A phenylalanine on a beta strand of the target, a DUF3368 domain-containing protein, meets the starting 68-residue minibinder through both its ring and its backbone. Nearby, the target's helices offer a broad hydrophobic surface edged with charges.

Target sequence: MQAINDEIIIVHDVKNTPLVQSLCHEIHLGEAEVIALALECDDPFLLLDDHDTRHVADRFGLPFTGIIGILIRARIDKKIPSLKIELEQLRTVGRFWISDQVMQKALITVGEE

Starting binder: QDLAQLPLAVKDEETGEERIVTIEFPAKEIEDVLLNIIQSSLKNGKSVKLTAVLRFFGKREDIKFPNF

In silico complex, binder last:
Amino acid sequence: MQAINDEIIIVHDVKNTPLVQSLCHEIHLGEAEVIALALECDDPFLLLDDHDTRHVADRFGLPFTGIIGILIRARIDKKIPSLKIELEQLRTVGRFWISDQVMQKALITVGEE
Amino acid sequence: QDLAQLPLAVKDEETGEERIVTIEFPAKEIEDVLLNIIQSSLKNGKSVKLTAVLRFFGKREDIKFPNF
């Protein structure tokens, strides 16, 4: 199974091109298209790890999560044996930046630190 | 049946062309599908970063992902 690409482009469904153009002052085109598309959906849920894009989503009241949130839920539901191992792999192999503070808060949330 | 759709960009290894492939799955399986995508990317040594919109058709499963 191919991984989620950080350049997922949803060109065919976006109707509000002025909004996309306006959002491009803050975030990249693909991210702006994802936000604009979400606003055209009845019940959207976003997957976002980029800080600036998350900030825009918050302004529009759009619900979202990121990879860490997905892994935390998986740990709570006992679908993975260790959140710490998964986050260390994410930080190293996945080249996903995680501050020590965020790492600690995530581990405390699931009772692993 | 209540469904969720997740568009993914995939690259054809032979031509180098990128395509959007939409994965469709029962909404109740959302946790397992997302976890599998993350773990598969890590297994393949790929950089992992999410930028996508999930679309729900029918009743939305009560998704409780923490805000991280």
């Amino acid at each position: 199974m191919q991984a989620i690409n950080d350049e997922i482009i949803i060109v065919h469904d976006v109707k509000n091109t002025p909004l996309v153009q306006s959002l491009c002052h803050e975030i990249h085109l693909g991210e702006a298209e994802v936000i604009a598309l979400a606003l055209e959906c009845d019940d959207p849920f976003l997957l976002l790890d980029d800080h600036d894009t998350r900030h825009v989503a918050d302004r529009f009241g759009l619900p979202f999560t990121g990879i860490i949130g997905i892994l935390i839920r998986a740990r709570i539901d006992k679908k993975i044996p260790s959140l710490k191992i998964e986050l260390e792999q994410l930080r190293t192999v996945g080249r996903f930046w995680i501050s020590d503070q965020v790492m600690q808060k995530a581990l405390i949330t699931v009772g692993e630190e | 049946q209540d469904l969720a759709q997740l568009p993914l960009a995939v690259k054809d290894e032979e031509t180098g062309e990128e395509r959007i492939v939409t994965i469709e799955f029962p909404a109740k399986e959302i946790e397992d599908v997302l976890l599998n995508i993350i773990q598969s990317s890590l297994k393949n040594g790929k950089s992992v970063k999410l930028t996508a919109v999930l679309r729900f058709f029918g009743k939305r499963e009560d998704i409780k992902f923490p805000n991280f």

All structures and binding effects here are computed, and none is measured. Each design is compared with the parent, the best binder so far, and replacements always refer to the binder.

The first design makes S47P, at a loop serine that only grazes target G94 and R95. With S47P, the binder is expected to bind just as tightly. Proline grazes the same residues, and a salt bridge from binder K49 to target D50 disappears at no apparent cost. The starting binder remains the parent.

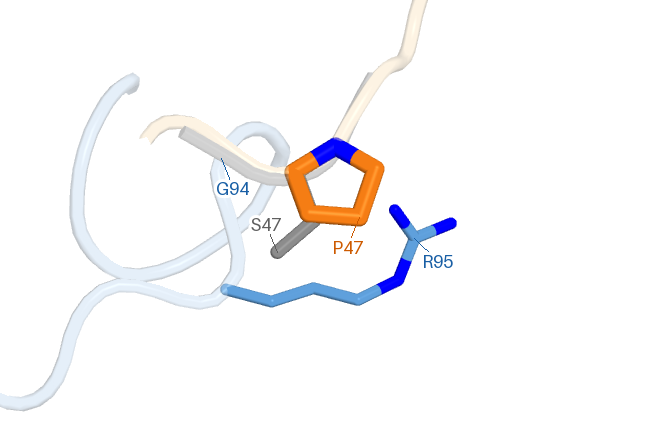
S47P near target G94 and R95, with the old side chain gray, the new one orange and target residues blue. The close-ups each come from a single predicted structure, whose polar contacts are dashed; the text follows the consensus of the predictions, so the two can differ.

Consider I20A+L35N+F56M. Binder L35, on the helix, rests against target A74, K79 and I80, while I20 and F56 have no steady target contacts. Predicted affinity is sharply lowered, and no reliable bound arrangement emerges. A polar asparagine may suit that greasy patch poorly, but the other replacements could also disturb the binder's fold.

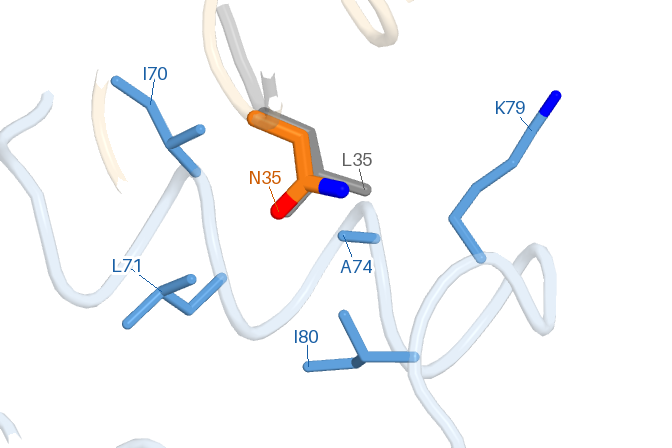
L35N with target I70, L71, A74, K79 and I80.

In I38M+K46H+F65S, the old I38 lies against target I67, I70 and L71, K46 only skims the target, and F65 covers target F45, T65, I70 and R73. There is reason to expect much weaker binding. Methionine keeps the isoleucine's partners and histidine still skims, but serine loses F45 and R73. That loss may matter, though no replacement is isolated.

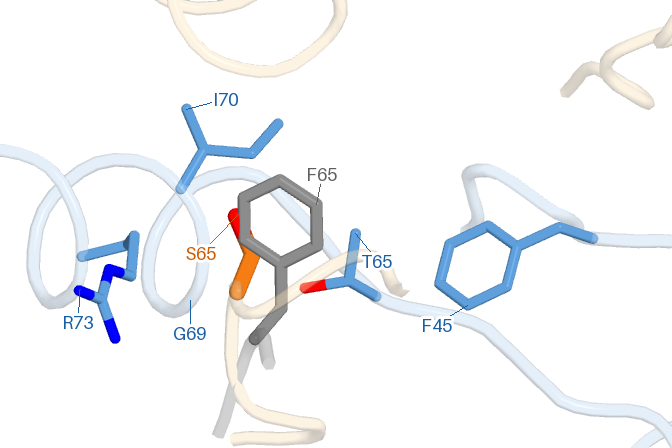
F65S with target F45, T65, G69, I70 and R73.

F68Y alters the binder's last residue, whose ring sits among target I68, I72, V102, K105 and A106. Should the binder carry it, predicted affinity holds steady. Tyrosine preserves that packing and adds hydrogen bonds to target T109 and the G66 backbone. New hydrogen bonds may merely substitute for those made with water.

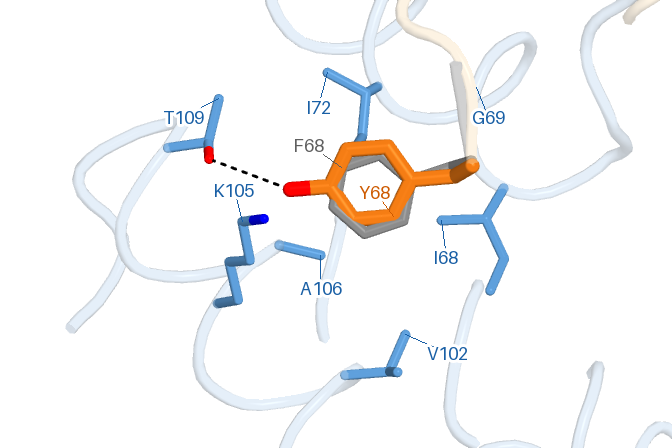
F68Y with target I68, I72, V102, K105, A106 and T109.

K64E reverses the charge of a residue whose backbone hydrogen-bonds to target R73. The result is modelled to bind as tightly as the parent. The bond survives, as suits an interaction that does not use the binder's side chain.

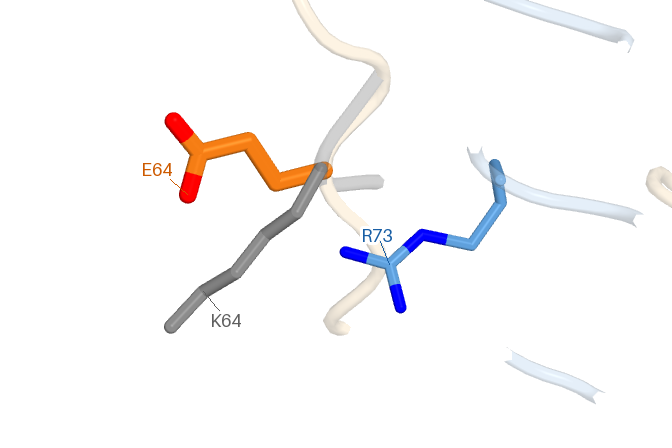
K64E beside target R73.

L54K changes a strand leucine that both pairs with the backbone of target F45 and leans on that residue. Per the model, it probably lowers affinity greatly. Lysine holds no steady contact, and binder K49 and L50 lose polar links to target D50 and D49. A charge here seems to unsettle the strand pairing.

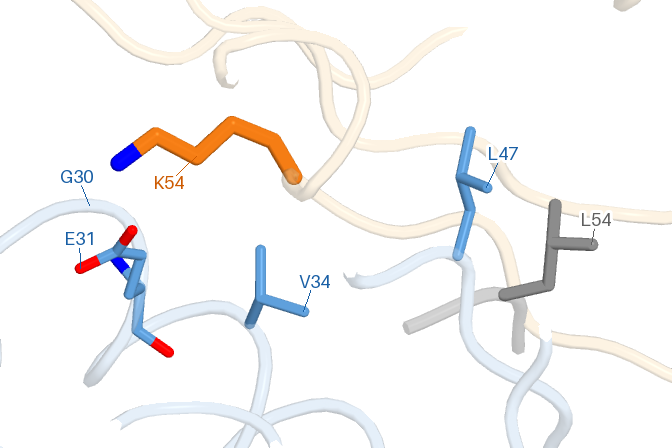
L54K, with the old binder laid onto the new pose, and target G30, E31, V34 and L47.

S47T+F65A+F68W combines changes at the serine near target R95, the ring on target F45 and the terminal ring near target I72. The binder is expected to bind about as tightly. Threonine hydrogen-bonds to R95, tryptophan extends to target G69 and T109, and alanine gives up F45, which binder I63 now touches. Gains may offset losses, but F65 is evidently replaceable in this setting.

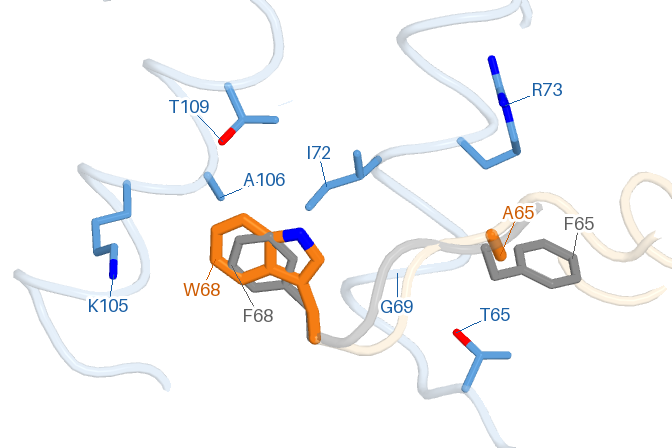
F68W+F65A with target T65, G69, I72, R73, K105, A106 and T109.

Take A9S+L50I+A52I. Binder A9 has no steady contact, L50 touches target L47 and I67 and hydrogen-bonds to D49, and A52 pairs with the L47 backbone. Predicted affinity is greatly reduced. Serine grazes target G30 and I52 keeps its pairing, but I50 loses the D49 bonds. Isoleucine branches close to the backbone and may fit this stretch badly, though the effects cannot be separated.

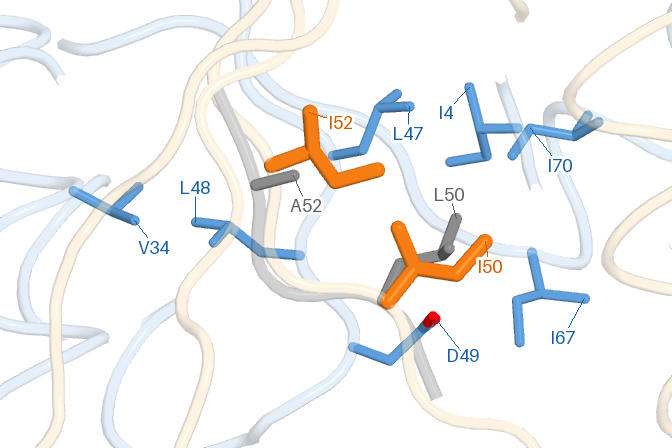
L50I+A52I with target V34, L47, L48, D49, I67 and I70.

D32E lengthens a helix residue that forms a salt bridge with target K79. There is reason to expect neither stronger nor weaker binding. Glutamate makes the same bridge, probably because the flexible lysine accommodates either length.

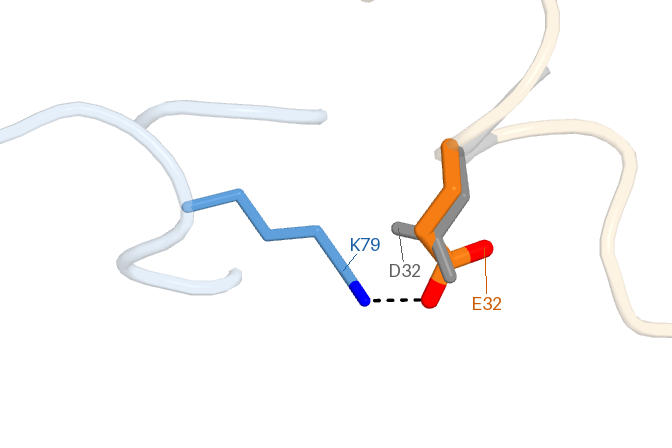
D32E beside target K79.

A52P replaces the alanine that nestles against target L47 and pairs with its backbone. Should the binder carry it, predicted affinity falls steeply. Proline retains a backbone bond to L47 and touches target V34, but loses the side-chain packing on L47, and neighboring links to target D49 and D50 break. Its rigid ring and missing amide hydrogen probably distort the strand.

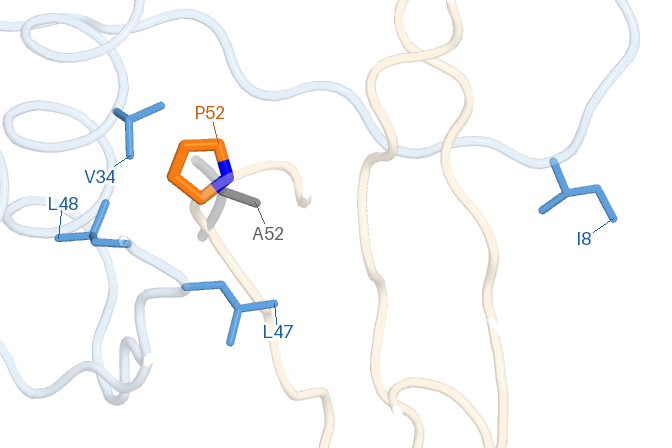
A52P with target I8, V34, L47 and L48.

S47V puts a hydrophobic group where serine brushes target G94 and R95. This design is computed to be as tight a binder as the parent. Valine only brushes G94, apparently finding little to bury itself against.

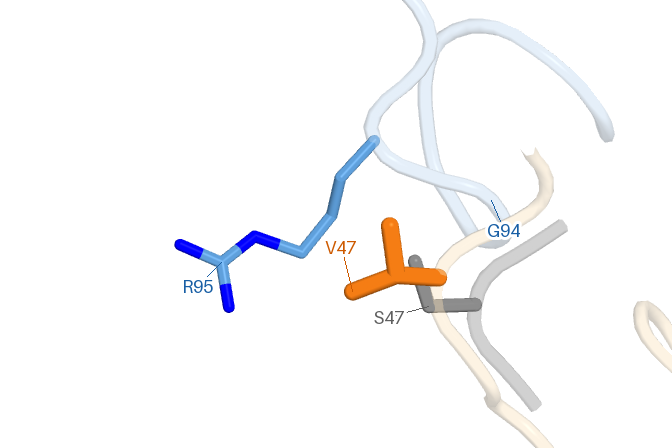
S47V near target G94 and R95.

P7F changes a proline in the binder's first strand that has no steady target contact. Per the model, it probably boosts affinity. The ring settles on target H12 and L37, taking over L37 from binder V53, and binder S47 gains a hydrogen bond to target R95. Fuller burial of the H12 and L37 patch is the likely reason. This design becomes the parent.

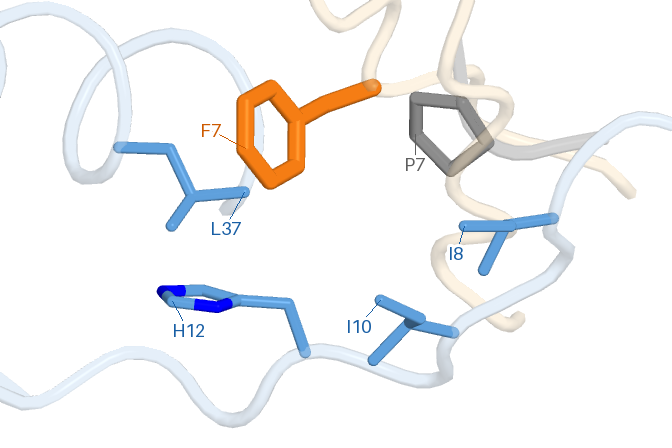
P7F with target I8, I10, H12 and L37.

L42M alters a helix leucine resting on target Q89 and V93. With it, the binder is expected to bind just as tightly as the new parent. Methionine keeps Q89 and trades V93 for L90, suggesting that either nonpolar side chain serves.

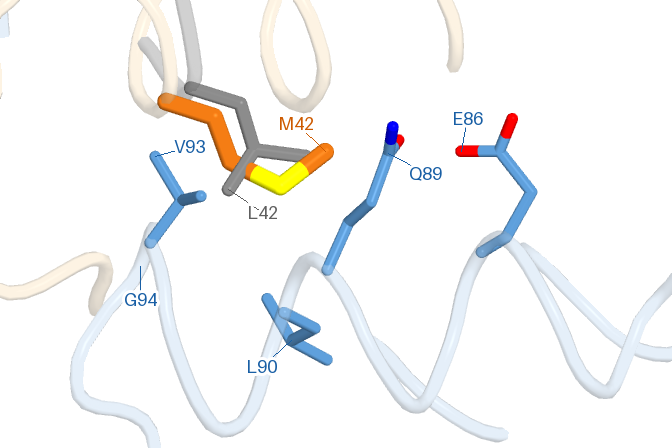
L42M with target E86, Q89, L90, V93 and G94.

Consider N36Q+L42M+V53A. Binder N36 has no steady contact, L42 touches target Q89 and V93, and V53 sits among target V34, A38, P44 and L46. Predicted affinity is neither raised nor lowered. Glutamine stays clear of the target, methionine meets Q89 and G94, and alanine makes only glancing contact. The contacts do not explain why the lost packing costs so little.

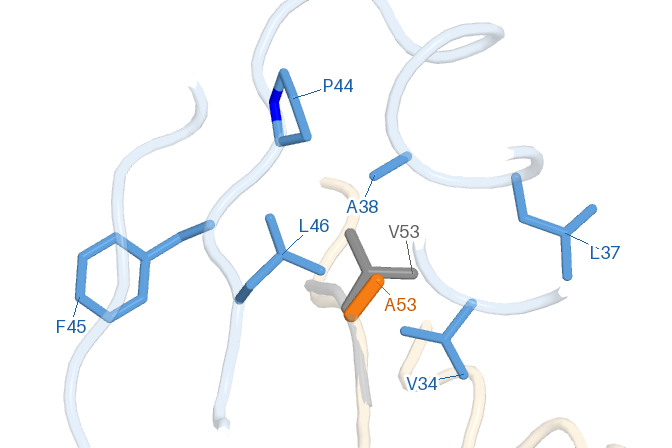
V53A with target V34, L37, A38, P44, F45 and L46.

V10I enlarges a strand residue touching target M1. There is reason to expect unchanged binding. Isoleucine loses the contact, so this touch at the target's chain end probably contributes little.

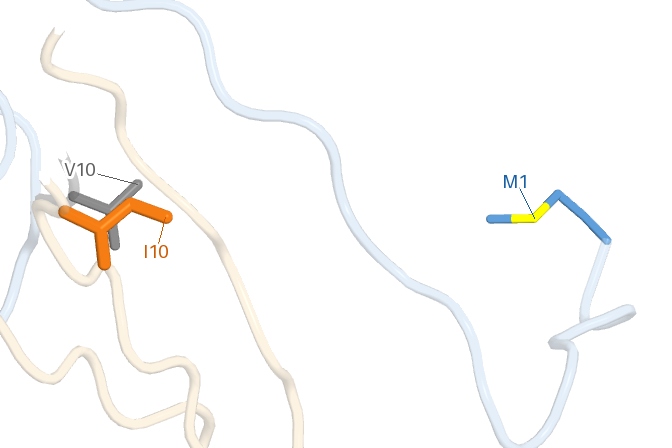
V10I near target M1.

In Q39R+K46Y+S47Q, the old Q39 skims target I80 and E86, K46 skims target V93 through R95, and S47 hydrogen-bonds to R95. Should the binder carry all three, predicted affinity holds steady. Arginine forms a salt bridge with E86, tyrosine remains peripheral, and glutamine bonds to the R95 backbone. Exposure to water may blunt these polar interactions.

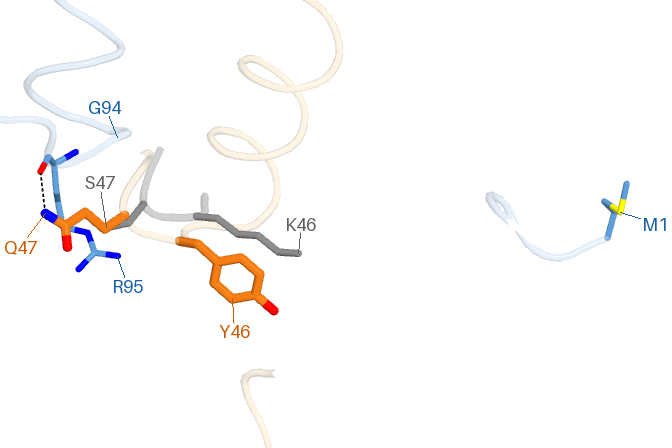
S47Q+K46Y with target M1, G94 and R95.

F68L removes the ring lying among target I68, I72, V102, K105 and A106. The result is modelled to bind as tightly as the parent. Leucine loses V102 and a backbone bond to target G66 but keeps the remaining packing. The pocket seems to accept hydrophobic bulk whether aromatic or not.

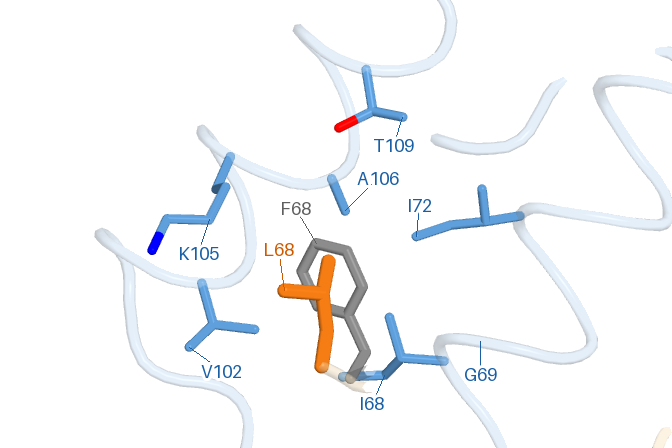
F68L with target I68, I72, V102, K105 and A106.

E29L replaces a loop glutamate with no steady target contact. Per the model, it probably does not alter affinity. Leucine finds no partner either, so the parent still differs from the start only by P7F.

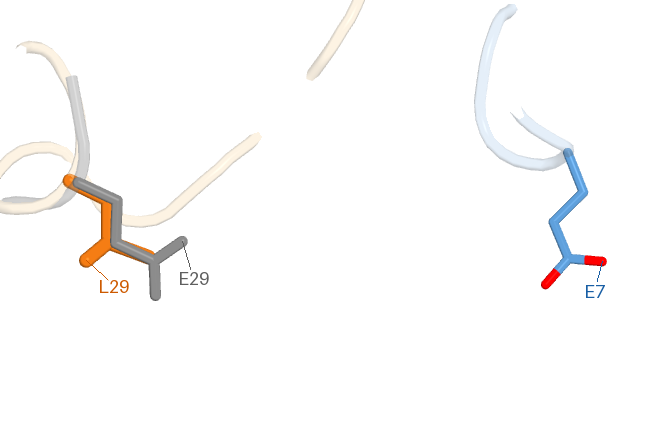
E29L with target E7.

In S47K+I63L+N67R, the old S47 hydrogen-bonds to target R95, I63 touches target R73, and N67 grazes target F64 and T65. With these replacements, the binder is expected to bind more tightly. Lysine lies along R95, leucine reaches target F45, and arginine rests on F64 while forming a salt bridge with target D58. The arginine is a plausible contributor, since other replacements at position 47 bring no gain, but none of the three is tested alone. All are carried forward.

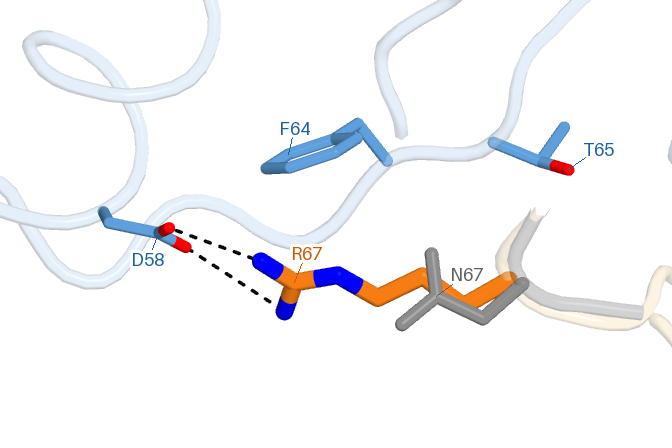
N67R with target D58, F64 and T65.

The best design overall is therefore P7F+S47K+I63L+N67R. It has a confidently modelled interface and is predicted to bind far more tightly than the starting binder.

Final binder: QDLAQLFLAVKDEETGEERIVTIEFPAKEIEDVLLNIIQSSLKNGKKVKLTAVLRFFGKREDLKFPRF

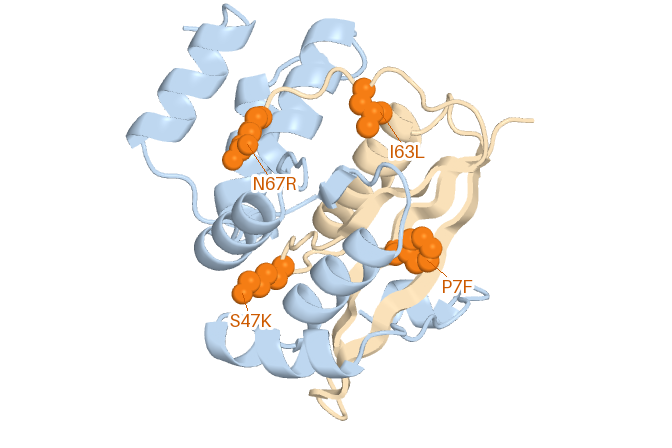
The final complex, with the target pale blue, the binder pale orange and side chains that differ from the start as orange spheres.

The predictions favor a binder that pairs a strand with target F45 and L47, using alanine at position 52 and leucine at 54. Around that strand, they favor hydrophobic helix residues at 34, 35 and 38 over target I67, I70, L71, A74 and I80. Phenylalanine at 7, covering target H12 and L37, is the only replacement predicted to help on its own.

In the binder's tail, the favored combination has leucine at 63 on target F45 and arginine at 67 beside target D58. Position 68 accepts several large hydrophobic side chains, 42 takes leucine or methionine, 32 takes either acid, and 47 is broadly permissive. Extra polar contacts do not reliably improve predicted affinity.

The clearest things to avoid are proline at 52 and lysine at 54. Asparagine at 35, serine at 65 and isoleucine at 50 or 52 also deserve caution, although each appears only alongside other replacements.